Reading the interface between a nanobody and phosphoglycolate phosphatase

The target, phosphoglycolate phosphatase from Aquificota: MKAIIFDVDGVIVDVRESYHYAIKETAEFFLGQDVPVSVVKEIKFKKAINNDWDVTYEVIKEFGGEVEYSELVEKFTEIYEKLKYREKQLLSVEFFKELKSSGVPLGIVTGRPKGDLEFVLNRFNLRDFFDVTVDEDDVVDKNLRKPHPFPLHMCMESLGADMGIYVGDNNADREMVYFYRKIYGKPMKFVHFKRVVDIEVPADFETQSEEELKSFLLGEASRNLEGERVYLP

The starting nanobody: QVQLVESGGGLVQAGGSLRLSCGASGTISRIDIMGWYRQASGKQRELVASISSSGSTLYADSVKGRFTISRDNAKNTVYLQMNSLKPEDTAVYYCKADELTNGGEIDYWGQGTQVTVSS

Co-folded model of the target and the binder:
């Protein structure tokens, strides 16, 4: 059975005015100097760091600063609570309604903590479309988090799926899909939704358009539902 | 074509250390993932550790905390520092490089280097 699994940040939700600025503002607080958001994006996406606290730590370190990790997390959380209301929906309710009507299971695999995931699912009325969600808090062993394929494996096993499509926006997503195929040995396509993060990532399909993404995913769902039926001539 | 050259294998006492290295040569413009696999006599080849061009790492549970993978992107060279070696680490160790492509990947394998851990 085929499933469709989504990342959240850069796929469902535009976080350029929230998480990216939370990293910037937290780093500036501890450094006492300006940190361009372009530097934040470079470090996050070039180094494929999925956890934004770790990105913030790396930014501070690259600027010659030091911080206790717990103090960083506390300050970041304070700032993000103010910025999270800037987040904008990238994939519409109608997009998910059409996918759900195809009968294919939908899931989420995200680096968001549970509270931050719940915030966007409730705010955008998306909760009921997803049969399974795997957030950062669901993966207790830090070494098993994205780009490790374990979160994707958890999601797929909970959905009862043996093949799927992962929709992501960056290198950590592509690497997770690569390792999923190599470690768990099951088919997985990577779809690069290049809507807000403009980087080159090898993919089975790439688009900037919600409509093209929908058409591709529905086409894949059709093939799954038709299966390998034997037609008598 | 990419050619992979391993070095650093050998015989070592249990509890000892070895460092493996593997260089990629030839047409190497887009090697995305490098790593080490091992195959003990009579067993399937298994992943030991991998590292991406961005530095993301993955380790088999059996080696976590004992082995460290690292990479020099300028030289397309991968290293495996193996500490606290156990007899069960005895295997042929293979370097692997993967070029990620649209719709899949292209794999390159080294010829392997023997690691033997005596008890």
């Amino acid at each position: 059975m085929k499933a469709i699994i989504f990342d959240v940040d850069g796929v469902i939700v535009d976080v350029r005015e929230s998480y990216h600025y939370a990293i910037k503002e937290t780093a500036e607080f501890f450094l006492g100097q300006d940190v361009p958001v372009s530097v934040v994006k470079e470090i996050k996406f070039k180094k494929a760091i999925n956890n934004d606290w770790d990105v913030t730590y790396e930014v501070i370190k690259e600027f010659g600063g030091e911080v206790e990790y717990s103090e960083l997390v506390e300050k970041f959380t304070e700032i993000y609570e103010k910025l999270k209301y800037r987040e904008k929906q990238l994939l519409s309710v109608e997009f998910f309604k059409e996918l759900k009507s195809s009968g294919v299971p939908l899931g989420i695999v995200t680096g968001r903590p549970k509270g931050d995931l719940e915030f966007v699912l409730n705010r955008f009325n998306l909760r009921d479309f997803f049969d399974v969600t795997v957030d950062e808090d669901d993966v207790v062993d830090k070494n098993l988090r994205k780009p490790h394929p374990f979160p994707l494996h958890m999601c797929m096993e909970s959905l009862g799926a043996d093949m799927g499509i992962y929709v992501g926006d960056n290198n950590a997503d592509r690497e997770m899909v690569y390792f999923y195929r190599k470690i768990y040995g099951k088919p997985m396509k990577f779809v690069h939704f290049k809507r807000v993060v403009d980087i080159e990532v090898p993919a089975d399909f790439e688009t900037q358009s919600e409509e093209e993404l929908k058409s591709f995913l529905l086409g894949e769902a059709s093939r799954n539902l038709e299966g390998e039926r034997v037609y008598l001539p | 074509q990419v050619q992979l050259v391993e070095s650093g294998g050998g015989l070592v006492q249990a509890g000892g250390s070895l460092r493996l290295s593997c260089g990629a040569s030839g047409t190497i413009s887009r090697i995305d993932i490098m790593g080490w696999y091992r195959q003990a006599s009579g067993k399937q080849r298994e992943l030991v550790a991998s590292i991406s061009s961005s530095g993301s790492t993955l380790y088999a549970d059996s080696v976590k905390g004992r082995f460290t993978i690292s990479r020099d992107n300028a030289k397309n060279t991968v290293y495996l520092q193996m500490n606290s070696l156990k007899p069960e680490d005895t295997a042929v160790y293979y370097c692997k490089a993967d070029e990620l492509t649209n719709g899949g990947e292209i794999d390159y394998w080294g010829q392997g280097t023997q690691v033997t851990v005596s008890s």

The site centres on the target's helical residues R174, E175, Y178, F179, R181 and K182, flanked by loops carrying A48, P147, H148, P202 and A203. Numbering runs sequentially along each chain, not by an antibody scheme. All structures and outcomes here are computed predictions, not assay results. Every substitution is in the binder, and each mutant is built on and compared with the best design so far.

How does the S52K+D98T mutant fare against the starting design?

Prediction: It fares far worse, with no reliable pose. The binder's S52, in CDR2, hydrogen-bonds to target E175, and its D98, in CDR3, to target Y178. Lysine may be too long to replace serine despite the attractive charge, but either substitution could be responsible.

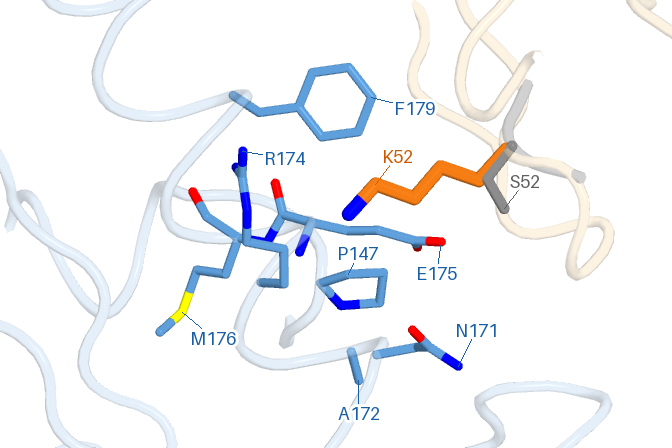
S52K near target E175 and F179, overlaid on the earlier pose, with the old side chain gray, the new one orange and target residues blue. Dashes in these pictures mark polar contacts in a single prediction; only those that persist from model to model count as bonds in the text.

True or false: E105W would boost affinity for the target.

Prediction: False; computed affinity drops sharply, and no dependable pose emerges. E105 in CDR3 forms salt bridges with target R181 and K182 and rests against Y178. Tryptophan adds bulk and removes the charge that probably anchors this end of the loop.

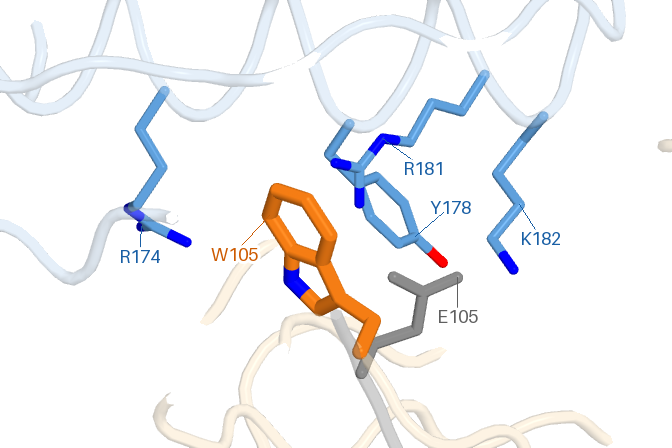
E105W beside target Y178, R181 and K182.

Would G104N tighten or loosen the grip on the target?

Prediction: Loosen it greatly, leaving the placement uncertain. G104 in CDR3 hydrogen-bonds to target R174 through its backbone. Glycine allows close approaches and backbone angles that asparagine may be unable to match.

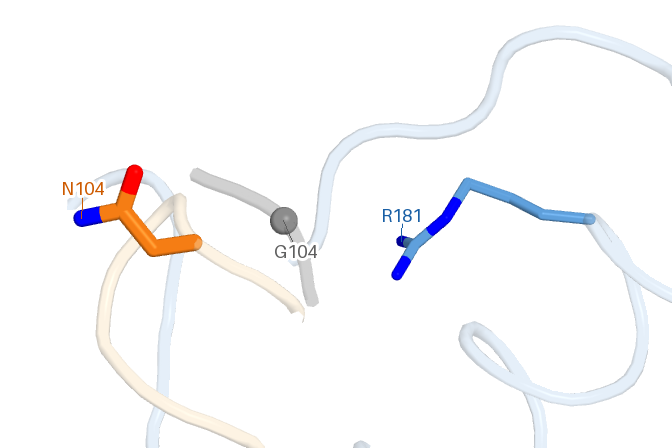
G104N near target R181.

Is binding diminished in the G104Y mutant?

Prediction: Yes, greatly, and again the model finds no convincing pose. With both a modest amide and a large ring faring badly, the backbone bond to target R174 seems to depend on having no side chain here.

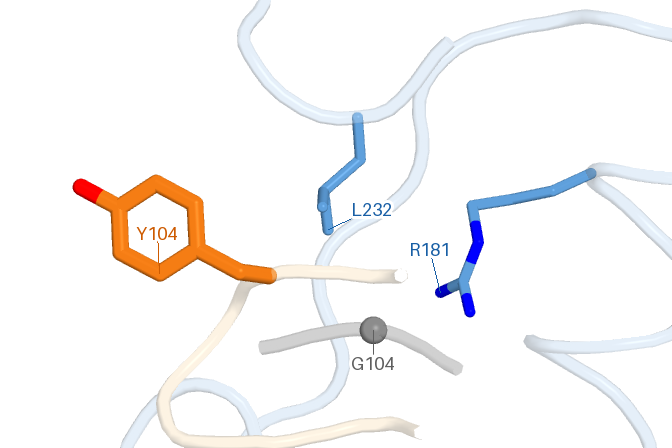
G104Y near target R181 and L232.

How does L100K compare with the best design so far?

Prediction: It fares far worse and has no settled pose. L100 in CDR3 nestles against target R174, Y178 and P202. Lysine would put a positive charge beside the arginine, where branched, nonpolar leucine probably fits better.

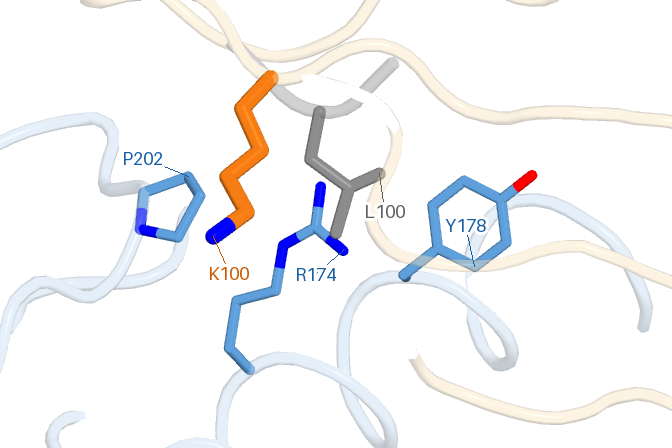
L100K among target R174, Y178 and P202.

True or false: T101Y+N102L would raise affinity.

Prediction: False; expected affinity falls steeply, without a trustworthy pose. In CDR3, T101 only grazes target R174, P202 and A203, while N102 hydrogen-bonds to the backbone of target A203. Leucine's side chain cannot make that bond, though tyrosine's bulk could also be to blame.

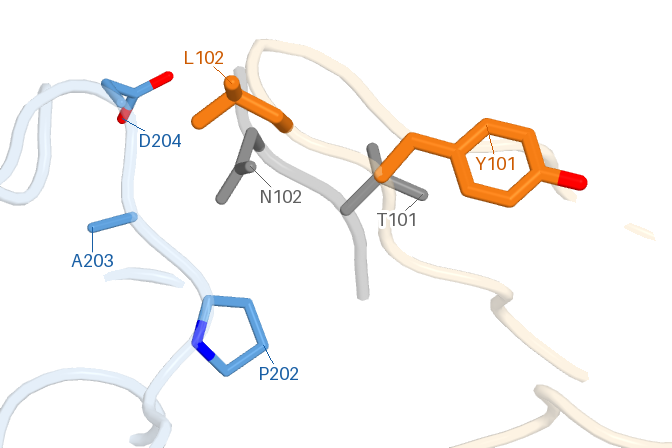
T101Y+N102L near target P202, A203 and D204.

Would T101S tighten or loosen the grip?

Prediction: Loosen it greatly, with no clear pose remaining. Serine lacks only a methyl group, and threonine's faint contacts with the target do not explain so large a loss. Its branched side chain may help shape CDR3.

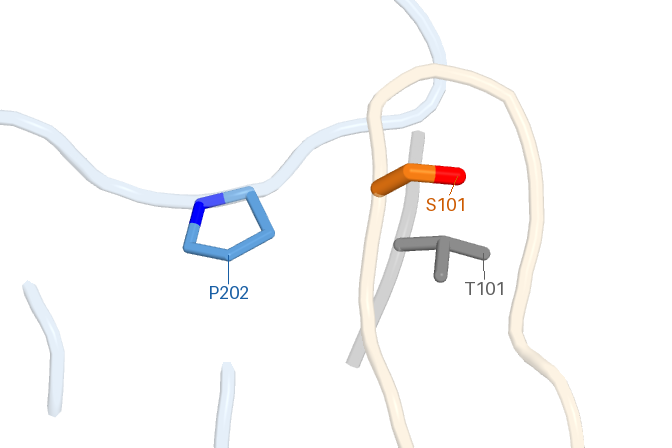
T101S near target P202.

Is binding diminished in the S53K+T101I mutant?

Prediction: No; it is enhanced, and both substitutions are carried forward. Position 53 in CDR2 has no lasting target contact before or after. I101 brushes the same target residues as threonine, and the binder's L100 loses its packing against target P202, so contacts do not explain the gain. Isoleucine keeps threonine's branching, but neither substitution can be credited alone.

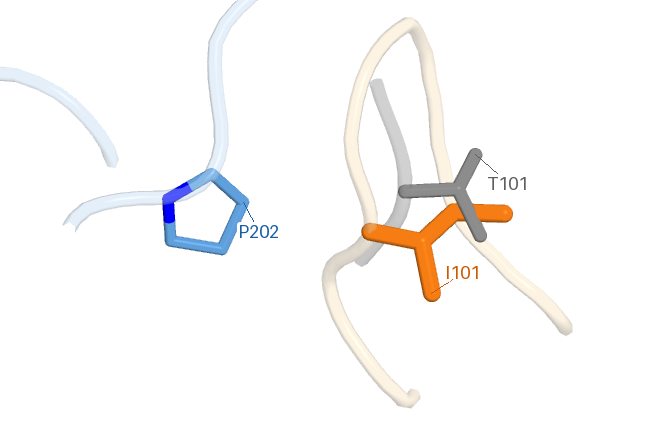
T101I near target P202.

How does the S54L mutant fare?

Prediction: It fares about equally and is not kept. S54 in CDR2 now only skims target K47, A48 and E175, whereas leucine lies against target K46 and K47. The binder's L100 regains target P202, but its L58 loses target P149, so gains and losses may cancel.

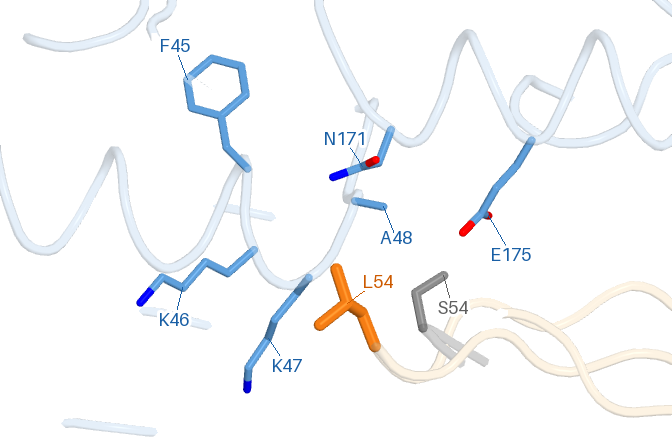
S54L near target K46, K47, A48 and E175.

True or false: D98V would strengthen binding.

Prediction: True, modelled affinity goes up, and D98V is kept. Valine gives up aspartate's hydrogen bond to target Y178 but still packs against it, and the binder's K96 now bonds to that tyrosine. Binder R30 and L100 gain contact with target P202, while framework L47 leaves target I183. A compact nonpolar group probably sits more comfortably by the ring than a partly buried charge.

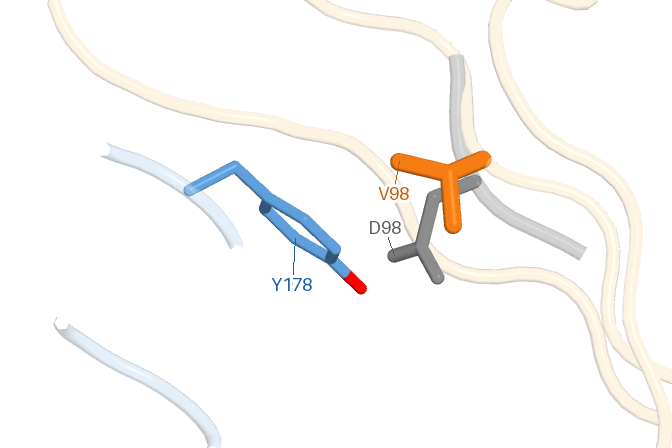
D98V beside target Y178.

Would V98L+N102M tighten or loosen the grip?

Prediction: Loosen it greatly. L98 still packs against target Y178, but M102 loses the hydrogen bond to target A203, and the binder's G103 loses its backbone bond to the same residue. This suggests that asparagine holds the loop in register, although V98L may share the blame.

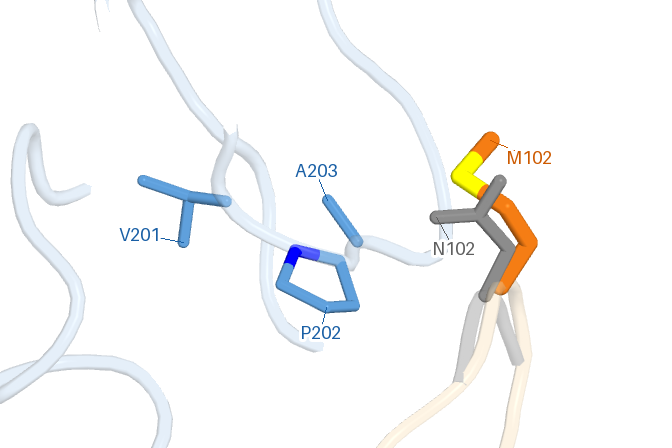
N102M near target V201, P202 and A203.

Is binding diminished in the S56G mutant?

Prediction: No; it is enhanced, and S56G is adopted. By this stage S56 in CDR2 has no stable target contact, and glycine only brushes target P147. Nearby, however, binder S52 gains packing against target E175 and F179, and binder S54 gains a hydrogen bond to E175. Removing the side chain may let CDR2 settle closer.

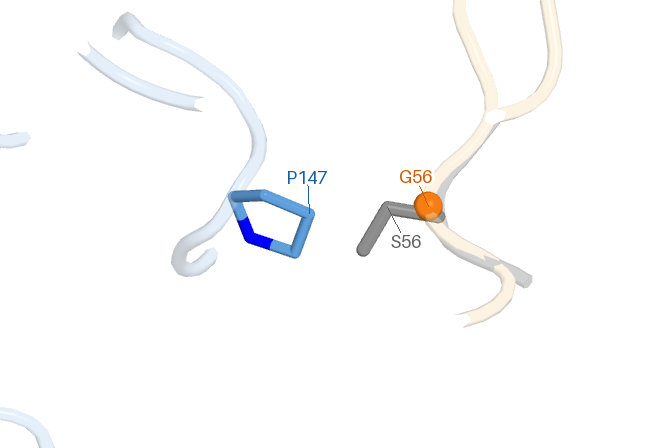
S56G near target P147, with the old binder overlaid on the new pose.

How does S52N+E105V fare against the best design so far?

Prediction: It fares far worse, yielding no credible pose. Asparagine may crowd the snug fit of S52 against target E175 and F179, while valine cannot form the salt bridges of E105 with target R181 and K182. Their separate effects are unknown.

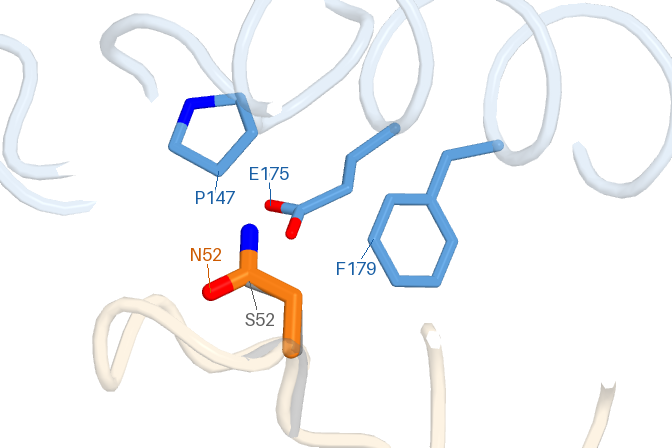
S52N near target P147, E175 and F179, overlaid on the earlier pose.

True or false: E105K would increase affinity.

Prediction: False; predicted affinity plunges, and the pose becomes unreliable. Lysine faces the like charges of target R181 and K182. Every replacement tried at 105 removes the acid and fares badly, which points to those salt bridges as an anchor.

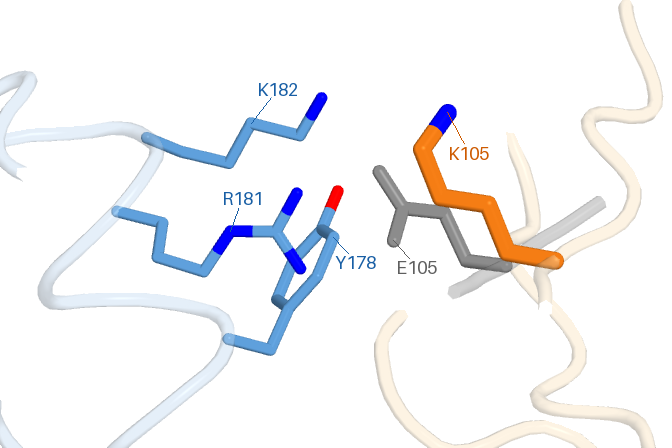
E105K beside target Y178, R181 and K182, overlaid on the earlier pose.

Would R30S tighten or loosen the grip?

Prediction: Neither, likely, and arginine stays. R30 in CDR1 hydrogen-bonds to target N171 and leans on P202, while serine keeps no regular contact. These interactions appear to add little, perhaps because fixing a long, flexible side chain costs about as much as it gains.

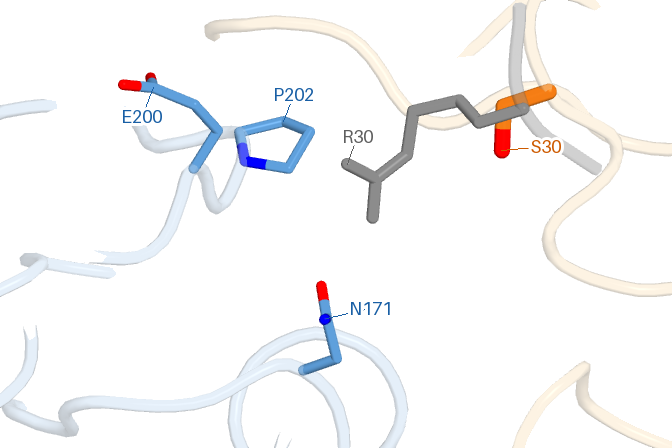
R30S near target N171, E200 and P202.

Is binding diminished in the L58H+L100V mutant?

Prediction: Yes, severely, with no well-defined pose. L58 in CDR2 covers target H148, P149, F179 and I183, and L100 fills the space by target R174, Y178 and P202. Histidine is more polar and valine shorter, so either could spoil the packing.

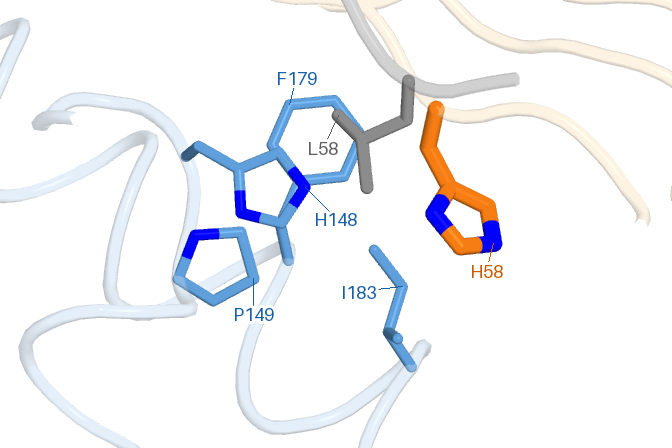
L58H among target H148, P149, F179 and I183.

The best design overall carries S53K+D98V+S56G+T101I. It has a confidently modelled interface and is predicted to bind far better than the start.

Its sequence: QVQLVESGGGLVQAGGSLRLSCGASGTISRIDIMGWYRQASGKQRELVASISKSGGTLYADSVKGRFTISRDNAKNTVYLQMNSLKPEDTAVYYCKAVELINGGEIDYWGQGTQVTVSS

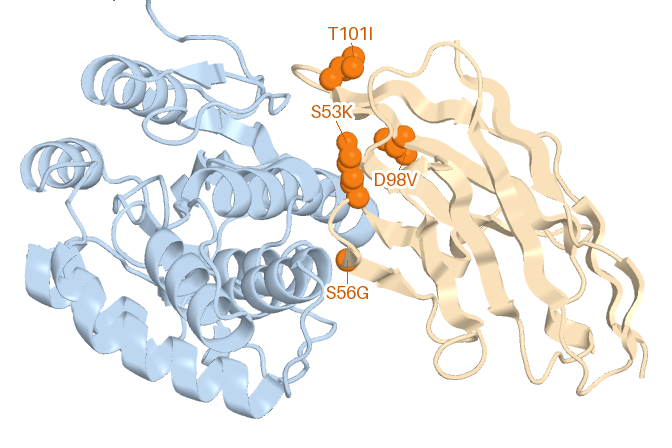
The whole final complex, with the target pale blue, the binder pale orange and side chains that differ from the start as orange spheres.

What does this target want from a binder?

The predictions favor nonpolar cover for target Y178 and F179, supplied by binder I33, L58, V98 and L100, with an acid at binder 105 facing target R181 and K182. They favor a CDR3 that keeps N102 and G103 bonded to the backbone of target A203, glycine at 104 against target R174, and a branched residue such as isoleucine at 101. In CDR2 they favor small residues, with S52 bonding to target E175 and glycine at 56. Binder positions 30 and 54 look more tolerant.

The predictions argue against a side chain at binder 104, lysine at 100, serine at 101 and loss of the acid at 105. Larger residues at 52, nonpolar ones at 102 and histidine at 58 also look risky, though these appear only in double mutants.